# Nanobody substitutions against a Rhodospirillales four helix bundle protein

The nanobody covered a helical surface on its target, a four helix bundle protein from Rhodospirillales. Aromatic side chains and leucines offered nonpolar contact there, among lysines, arginines and a few aspartates. All structures and binding effects described here were computed rather than measured, and may be mistaken.

Target sequence: MPRERINPKPLYETPTLQFADAEEAWFWFCRCQQLRDAGARLDNGPGDTARPCEPDDIYRTVKGLAKMRRIGGEHLRVLSRFGLRDAPPDRRCREESRAARLWDESIDRLTTALRRKAIVA

Starting nanobody: EVQLVESGGGLVQPGGSLTLSCAASGFEIFLTDMAWYRQAPGKKRELVAGIDAHGVAAYMDSVKGRFTISRDNAKNSVYLQMNSLRAEDTAVYYCAAAHRIGDGNIDYWGQGTLVTVSS

Backbone model:
């Protein structure tokens, strides 16, 4: 006859892997959001790596930076344009030089915020 | 150059319906809160409906249940479906974009499209 057994709750069954930097985290969020916008469920979208957050945590961090005026409308435009492109602005391209500066500023400020949340190493 | 271009306004009878469209160019609406405002003659411009980047919508009380705001990030567009229209809905309707709708700090405005509800 099977016996019910109460086991101690494991500390954590699946370890998560922090993003190497905020740029990796941002591109991951953009890919997740594009899949969501196309009707996919997020559990079917981003690779097999378990992350220490949901995509919306990265989104809310960016919007929080904007609310606190740590980044502005131009930063958000650059994050969106190049996040959807899945590649940063090319600083060697004259047409993208200003965008590259805004991108670097945005990533720097996002890195600081995501480290505080243990999302980025 | 950033532009928000509205379309779909016109003359409609009370109880009728219209769909307003707003096409954005020069930026991606992907992370942007979007909204429809309206301004009737002699009145202040007022927020009608807003939708955040995740698609969460909010409405002024007088239009709840009659109007639906939606967004299509792939088409870089926002829509306002207006049903059961009333004379009081007569106004110029403006598309707006902002970091956060509701704090009054609008980054971009459209030119407006006129909606007239009259017999």
């Amino acid at each position: 006859m099977p016996r019910e057994r109460i086991n101690p709750k494991p500390l954590y069954e699946t370890p998560t892997l922090q993003f190497a930097d905020a740029e990796e985290a941002w591109f991951w969020f953009c890919r997740c959001q594009q899949l969501r916008d196309a009707g996919a469920r997020l559990d079917n979208g981003p690779g097999d790596t378990a992350r220490p957050c949901e995509p919306d945590d990265i989104y809310r961090t960016v919007k929080g930076l904007a609310k606190m005026r740590r980044i502005g409308g131009e930063h958000l435009r650059v994050l969106s344009r190049f996040g959807l492109r899945d590649a940063p602005p090319d600083r060697r391209c004259r047409e993208e030089s200003r965008a590259a500066r805004l991108w670097d500023e945005s990533i720097d400020r996002l890195t600081t915020a995501l480290r505080r949340k243990a999302i980025v190493a | 150059e950033v532009q928000l271009v509205e379309s779909g306004g016109g003359l409609v009878q009370p109880g009728g319906s219209l769909t307003l469209s707003c096409a954005a160019s020069g930026f991606e609406i992907f992370l942007t809160d979007m909204a429809w405002y309206r301004q009737a003659p002699g009145k202040k411009r007022e927020l009608v409906a807003g939708i955040d980047a995740h698609g969460v919508a909010a409405y002024m009380d007088s239009v709840k249940g009659r109007f639906t705001i939606s967004r299509d990030n792939a088409k870089n567009s926002v829509y306002l479906q207006m049903n059961s229209l009333r004379a009081e809905d007569t106004a110029v309707y403006y598309c707006a974009a902002a970091h956060r709708i509701g704090d009054g700090n609008i980054d971009y405005w459209g030119q407006g499209t006129l909606v007239t509800v009259s017999s």

Residues are numbered sequentially along each chain, not by an antibody scheme. At the start, the binder's CDR1 lay against target Trp26, Phe29, Ser80 and Leu84, its CDR2 met Arg36, Asp56 and Tyr59, and its CDR3 reached Lys63, Lys67, Leu76 and Arg77. Each candidate was made from, and compared with, the best design so far, called the incumbent.

## H54N

In CDR2, binder His54 hydrogen-bonded to target Arg36 and Asp56 and rested against Tyr59. The thing to know about H54N is that it left the predicted interaction essentially alone. Asparagine kept both hydrogen-bond partners and the Tyr59 contact, so an amide apparently could do the polar work of the ring. The starting design remained the incumbent.

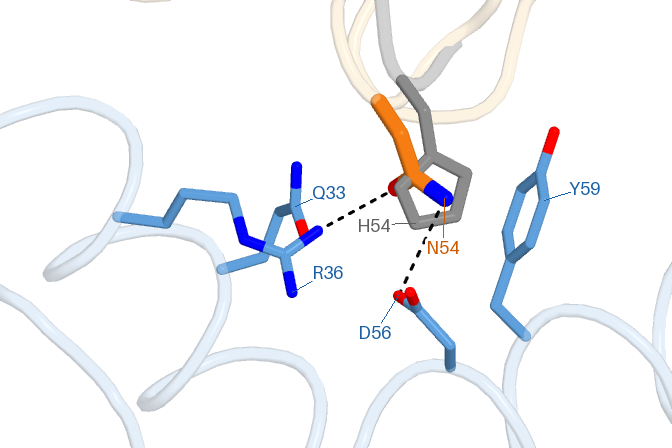
H54N, with the old side chain in gray, the new one in orange, and target Gln33, Arg36, Asp56 and Tyr59 in blue. The close-ups each come from a single predicted structure, whose polar contacts are dashed; a bond that most other predictions lack is treated as absent in the text.

## R100D

Binder Arg100, in CDR3, lay against target Lys67. With R100D, the direction of predicted binding was upward. Aspartate only grazed Lys67, while binder Glu28 gained contact with target Arg81. Exchanging a positive charge for a negative one beside the lysine probably relieved repulsion, even without close pairing. The substitution was carried forward.

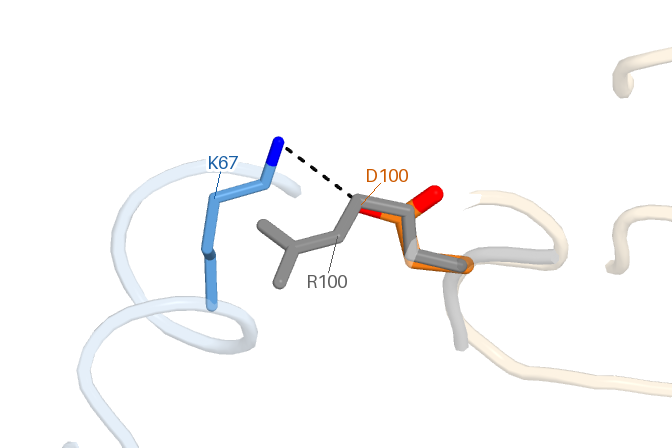
R100D beside target Lys67.

## A53I

The methyl group of binder Ala53, in CDR2, touched target Tyr59. Modelled binding after A53I was better than the incumbent's, and the substitution was kept. Isoleucine retained Tyr59 and made a backbone hydrogen bond to target Gln33. Binder Val2 gained target Arg77, binder Phe30 traded target Phe29 and Ser80 for Gln34, and binder Leu31 left Tyr59. The larger side chain may have covered the tyrosine better, though these rearrangements could also have contributed.

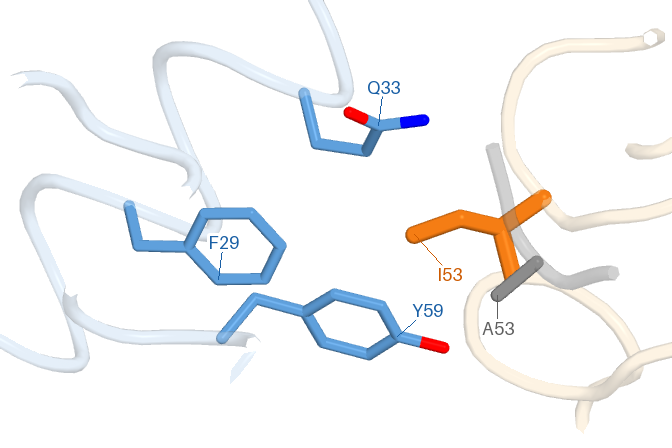
A53I with target Phe29, Gln33 and Tyr59.

## L31N

Binder Leu31, in CDR1, nestled against target Trp26, Phe29 and Ser80. L31N seemed to diminish predicted affinity severely, and leucine stayed. The candidate could not be placed reliably on the target, so its contacts were unknown. A polar amide was probably a poor replacement for hydrocarbon against the aromatic rings.

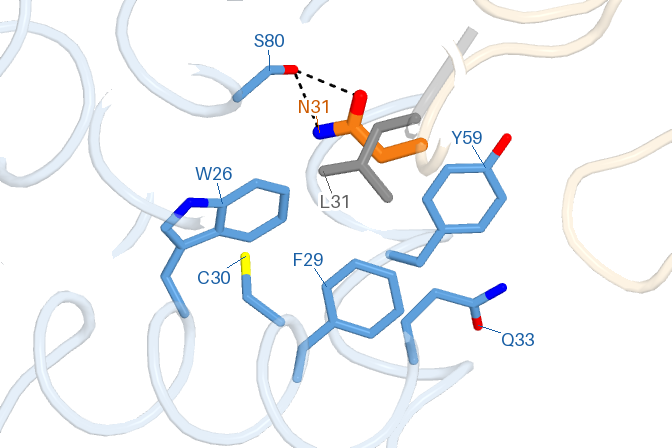
L31N with target Trp26, Phe29, Cys30, Gln33, Tyr59 and Ser80.

## E28D

In the incumbent's CDR1, Glu28 formed a salt bridge with target Arg81 and leaned on Leu84. Against that reference, E28D was computed to be about equivalent, and it was not adopted. The shorter aspartate kept Leu84 but no longer reached Arg81, suggesting that the direct salt bridge was dispensable in a side chain that remained acidic.

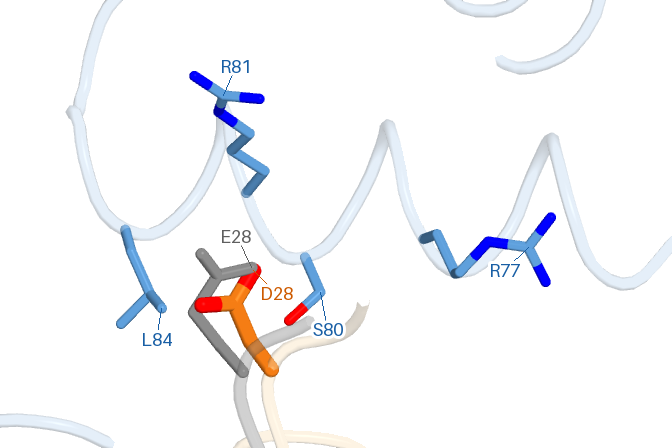
E28D with target Arg77, Ser80, Arg81 and Leu84.

## L31D

This candidate put a carboxylate where binder Leu31 met target Trp26, Phe29 and Ser80. After L31D, the binder was predicted to hold on far more loosely than the incumbent, which stood. No dependable binding arrangement emerged. The likely cost was stripping water from a charged group to set it against a largely nonpolar patch.

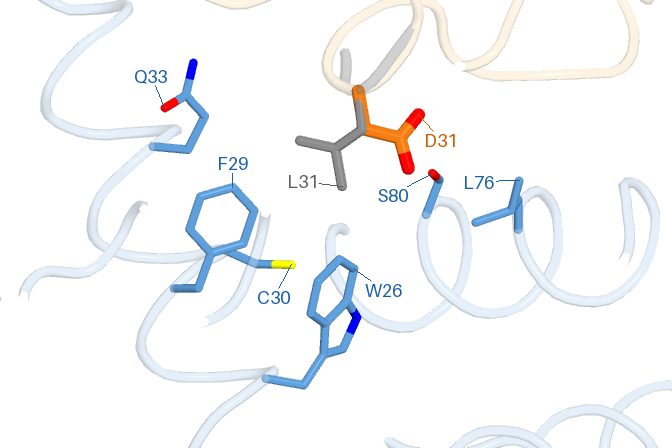
L31D laid onto the earlier design's pose, with target Trp26, Phe29, Cys30, Gln33, Leu76 and Ser80.

## E28Y

An aromatic ring replaced binder Glu28, the partner of target Arg81 and Leu84. The main point about E28Y is that it weakened the modelled interaction, so it was dropped. Tyrosine still touched both residues, but without the salt bridge. Binder Asn73 came against target Asp37, and binder Val2 lost target Arg77. Contact from a ring apparently did not make up for the missing negative charge.

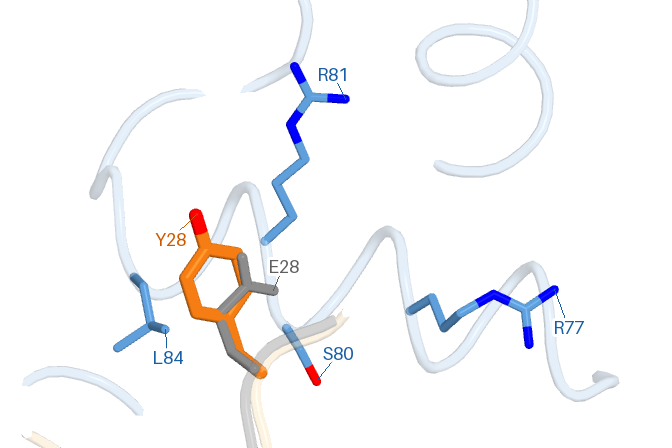
E28Y with target Arg77, Ser80, Arg81 and Leu84.

## D103R

Binder Asp103, in CDR3, formed a salt bridge with target Lys67. In summary, D103R sent predicted binding downward, and aspartate was retained. Arginine placed a positive charge close to the lysine, most likely turning an attraction into a repulsion. This agreed with the opposite charge swap at binder position 100.

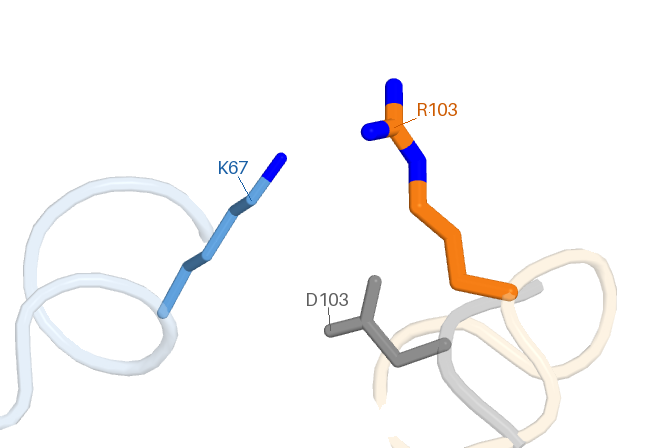
D103R beside target Lys67.

## L31F

Phenylalanine took the place of binder Leu31 against target Trp26, Phe29 and Ser80. Computed binding after L31F was far worse than that of the incumbent, which stayed. The ring met target Trp26, Tyr59, Leu76 and Ser80, and the whole binder shifted. Its Val2 and Phe27 lost target Arg77, while its Glu28 moved from target Arg81 to Arg77 and Ser80. Hydrophobicity alone seemed insufficient here, and the ring was probably too bulky for the space that leucine occupied.

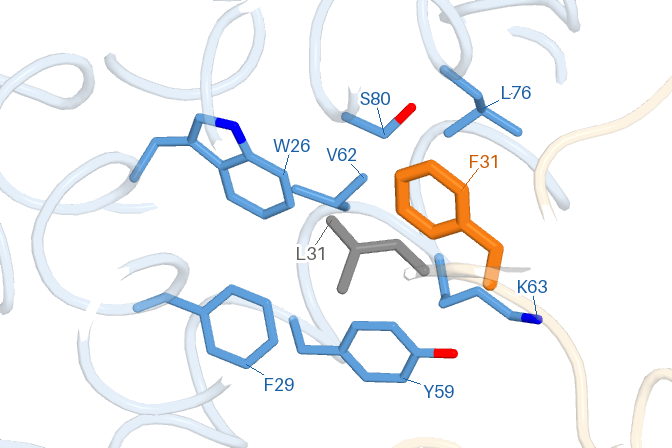
L31F with target Trp26, Phe29, Tyr59, Val62, Lys63, Leu76 and Ser80.

## E28K

This substitution reversed the charge of binder Glu28, which paired with target Arg81 and touched Leu84. E28K appeared to reduce the expected affinity and was not kept. Lysine retained only Leu84. Binder Phe30 exchanged target Gln34 for Ser80, and binder Leu31 regained target Tyr59. A positive side chain presumably forfeited the attraction to the target's nearby arginines.

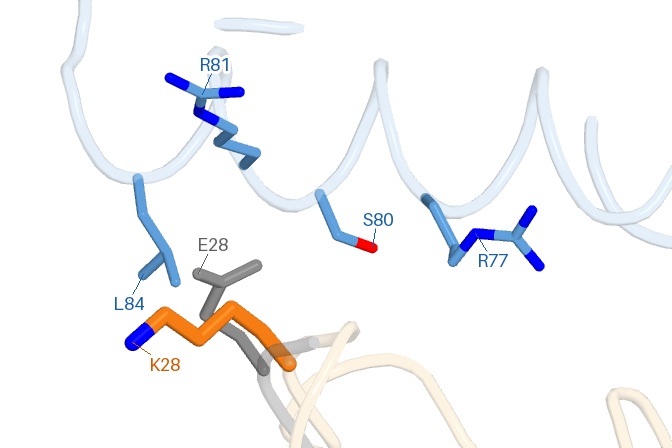
E28K with target Arg77, Ser80, Arg81 and Leu84.

## E28A

Binder Glu28, which reached target Arg81 and Leu84, was cut back to a methyl group. Set against the incumbent, E28A came out worse in predicted binding, and glutamate stayed. Alanine scarcely reached Leu84, and binder Val2 lost target Arg77. Charge and contact surface disappeared together, so either loss could have contributed.

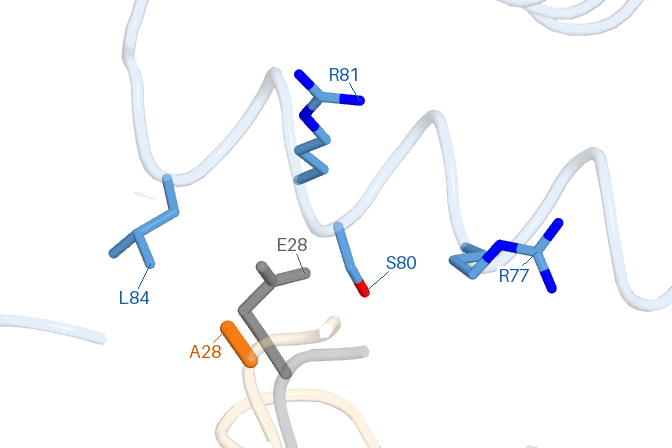
E28A with target Arg77, Ser80, Arg81 and Leu84.

## H99F

Binder His99, in CDR3, rested on target Leu76. After H99F, the binder was expected to hold on about as tightly as the incumbent, which kept its place. Phenylalanine also rested on Leu76, while binder Glu28 moved from target Arg81 to Ser80 and binder Leu31 touched target Tyr59. One flat ring apparently served much like the other.

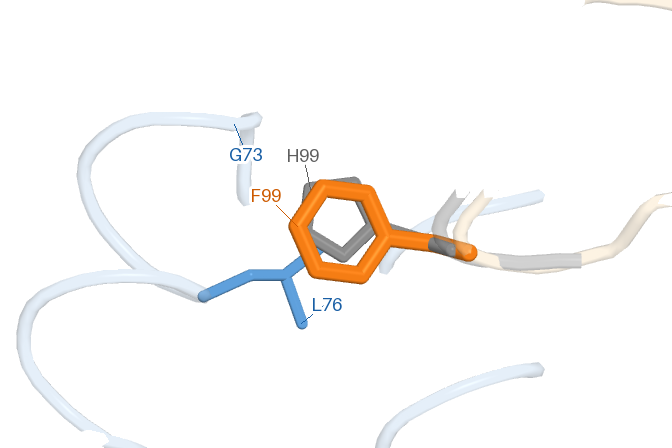
H99F with target Gly73 and Leu76.

## G26Q

Binder Gly26, in CDR1, hydrogen-bonded through its backbone to target Arg81. The point to take from G26Q is that it left the computed interaction much as it was, and it was not carried forward. Glutamine lacked that bond and only brushed target Arg77, while binder His54 settled against target Asp56. Small losses and gains may have cancelled.

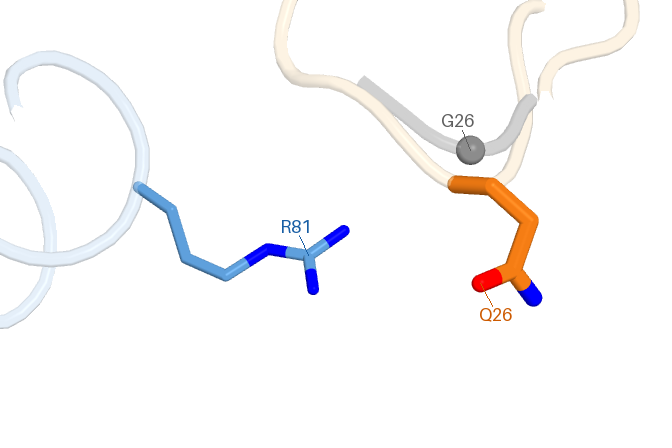
G26Q beside target Arg81.

## E28Q

A neutral amide of similar size replaced binder Glu28 beside target Arg81 and Leu84. For E28Q, the direction of modelled binding was downward, leaving the incumbent in place. Glutamine touched Leu84 without bridging to Arg81. Aspartate had done the same at no evident cost, so negative charge near the target's arginines seemed to matter more than one particular bridge.

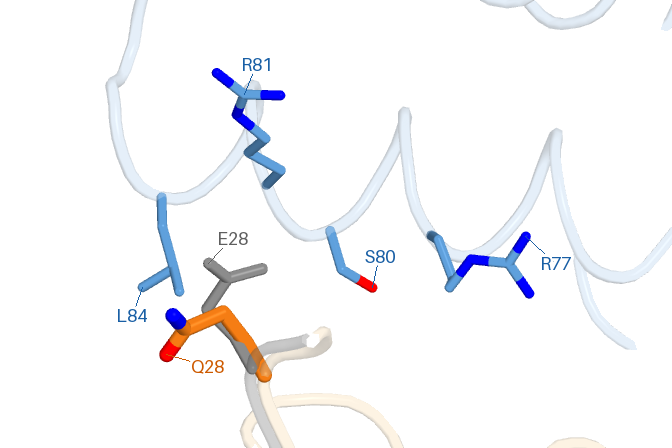
E28Q with target Arg77, Ser80, Arg81 and Leu84.

## H99L

The ring of binder His99, lying on target Leu76, gave way to a branched aliphatic side chain. Predicted binding after H99L was better than the incumbent's, and this candidate took over. Leucine lay against target Lys63, and binder Asp100 formed a salt bridge with target Lys67. Binder Glu28 and Phe30 both gained target Ser80, giving up Arg81 and Gln34 respectively. Since phenylalanine had made little difference, leucine's shape probably mattered beyond its hydrophobicity, perhaps by letting CDR3 settle nearer the lysines.

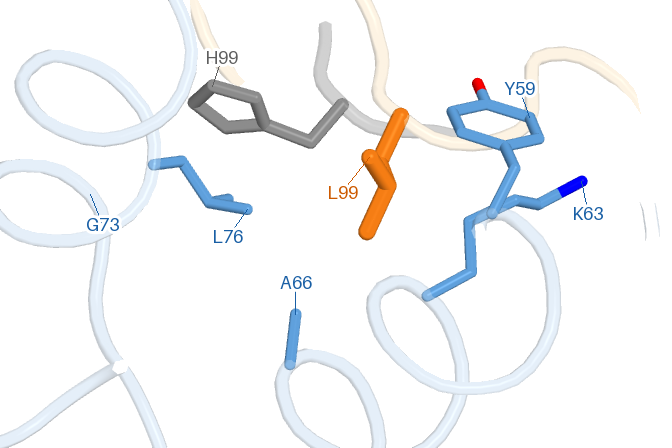
H99L with target Tyr59, Lys63, Ala66, Gly73 and Leu76.

## F30I

Binder Phe30, in CDR1, spanned target Cys30, Gln33, Ser80 and Leu84. F30I seemed to leave predicted affinity intact, and phenylalanine stayed. Isoleucine touched target Gln33, Gln34, Asp37 and Leu84, with a backbone hydrogen bond to Gln33. Among other adjustments, binder Leu31 gained target Gln33 and Leu84, while binder Val2 and Phe27 lost target Arg77. The loop apparently traded one set of contacts for another of similar worth.

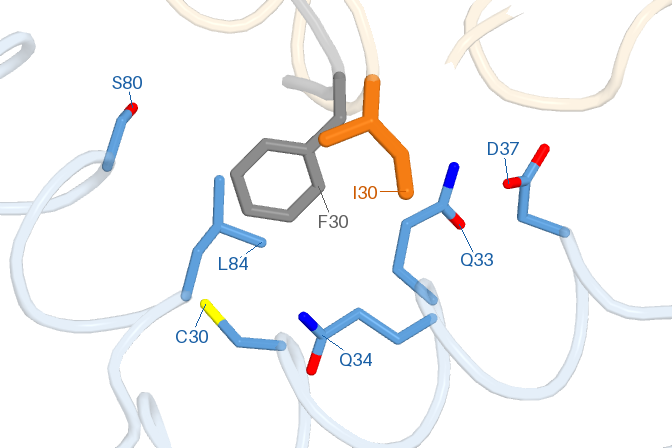
F30I with target Cys30, Gln33, Gln34, Asp37, Ser80 and Leu84.

## T32Y

Binder Thr32, in CDR1, had no consistent contact with the target. Compared with the incumbent, T32Y was computed to bind better, and it was adopted. Tyrosine made only glancing contact with target Leu76, and binder Leu31 lost target Ser80. These contacts did not explain the gain.

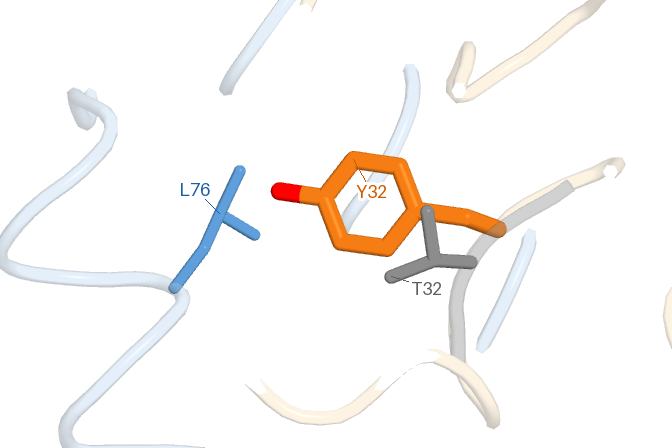
T32Y beside target Leu76.

## H54N on the T32Y/A53I/H99L/R100D background

Binder His54 still hydrogen-bonded to target Arg36 and Asp56, and now lay against Arg36. After H54N, the binder was predicted to grip about as tightly as the incumbent, so histidine remained. Asparagine preserved these contacts and added a hydrogen bond to target Gln33, while the backbone of binder Leu99 bonded to target Tyr59. Again, either polar side chain seemed adequate, and the extra bonds brought no clear advantage.

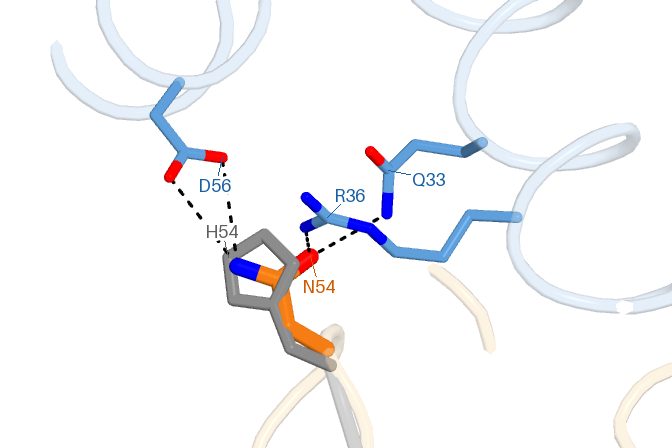
H54N with target Gln33, Arg36 and Asp56.

## T32Y/A53I/H99L/R100D and the target's preferences

The best design in the series carried T32Y/A53I/H99L/R100D. It ranked far above the start in predicted binding, and its interface was modelled with confidence.

Its sequence: EVQLVESGGGLVQPGGSLTLSCAASGFEIFLYDMAWYRQAPGKKRELVAGIDIHGVAAYMDSVKGRFTISRDNAKNSVYLQMNSLRAEDTAVYYCAAALDIGDGNIDYWGQGTLVTVSS

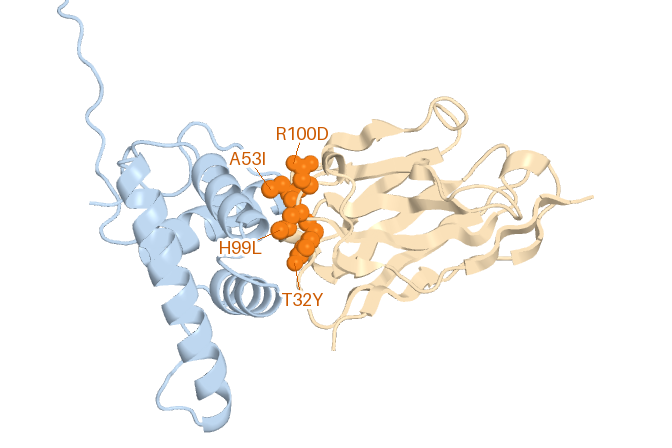
The whole final complex, with the target in pale blue, the binder in pale orange and the side chains of T32Y/A53I/H99L/R100D as orange spheres.

Above all, the predictions favored keeping binder Leu31 against target Trp26 and Phe29. They also favored branched aliphatic side chains at binder position 53, beside target Tyr59, and at position 99, near target Lys63 and Leu76. Tyrosine was preferred to threonine at binder position 32, for unclear reasons.

Around these nonpolar contacts, the predictions favored acids facing the target's basic residues. Binder Asp100 and Asp103 both ended in salt bridges with target Lys67, and binder position 28 accepted either glutamate or aspartate near target Arg81. There was latitude elsewhere in the binder, with histidine or asparagine serving at 54, phenylalanine or isoleucine at 30, and glycine or glutamine at 26. Binder Val2, Phe27 and Tyr108 met target Arg77, and binder Asn73 met target Asp37, but these positions were never varied.

On the predicted evidence, the choices to avoid in the binder were arginine at 100 or 103, a neutral or positive residue at 28, and especially a polar, charged or bulky aromatic replacement for Leu31.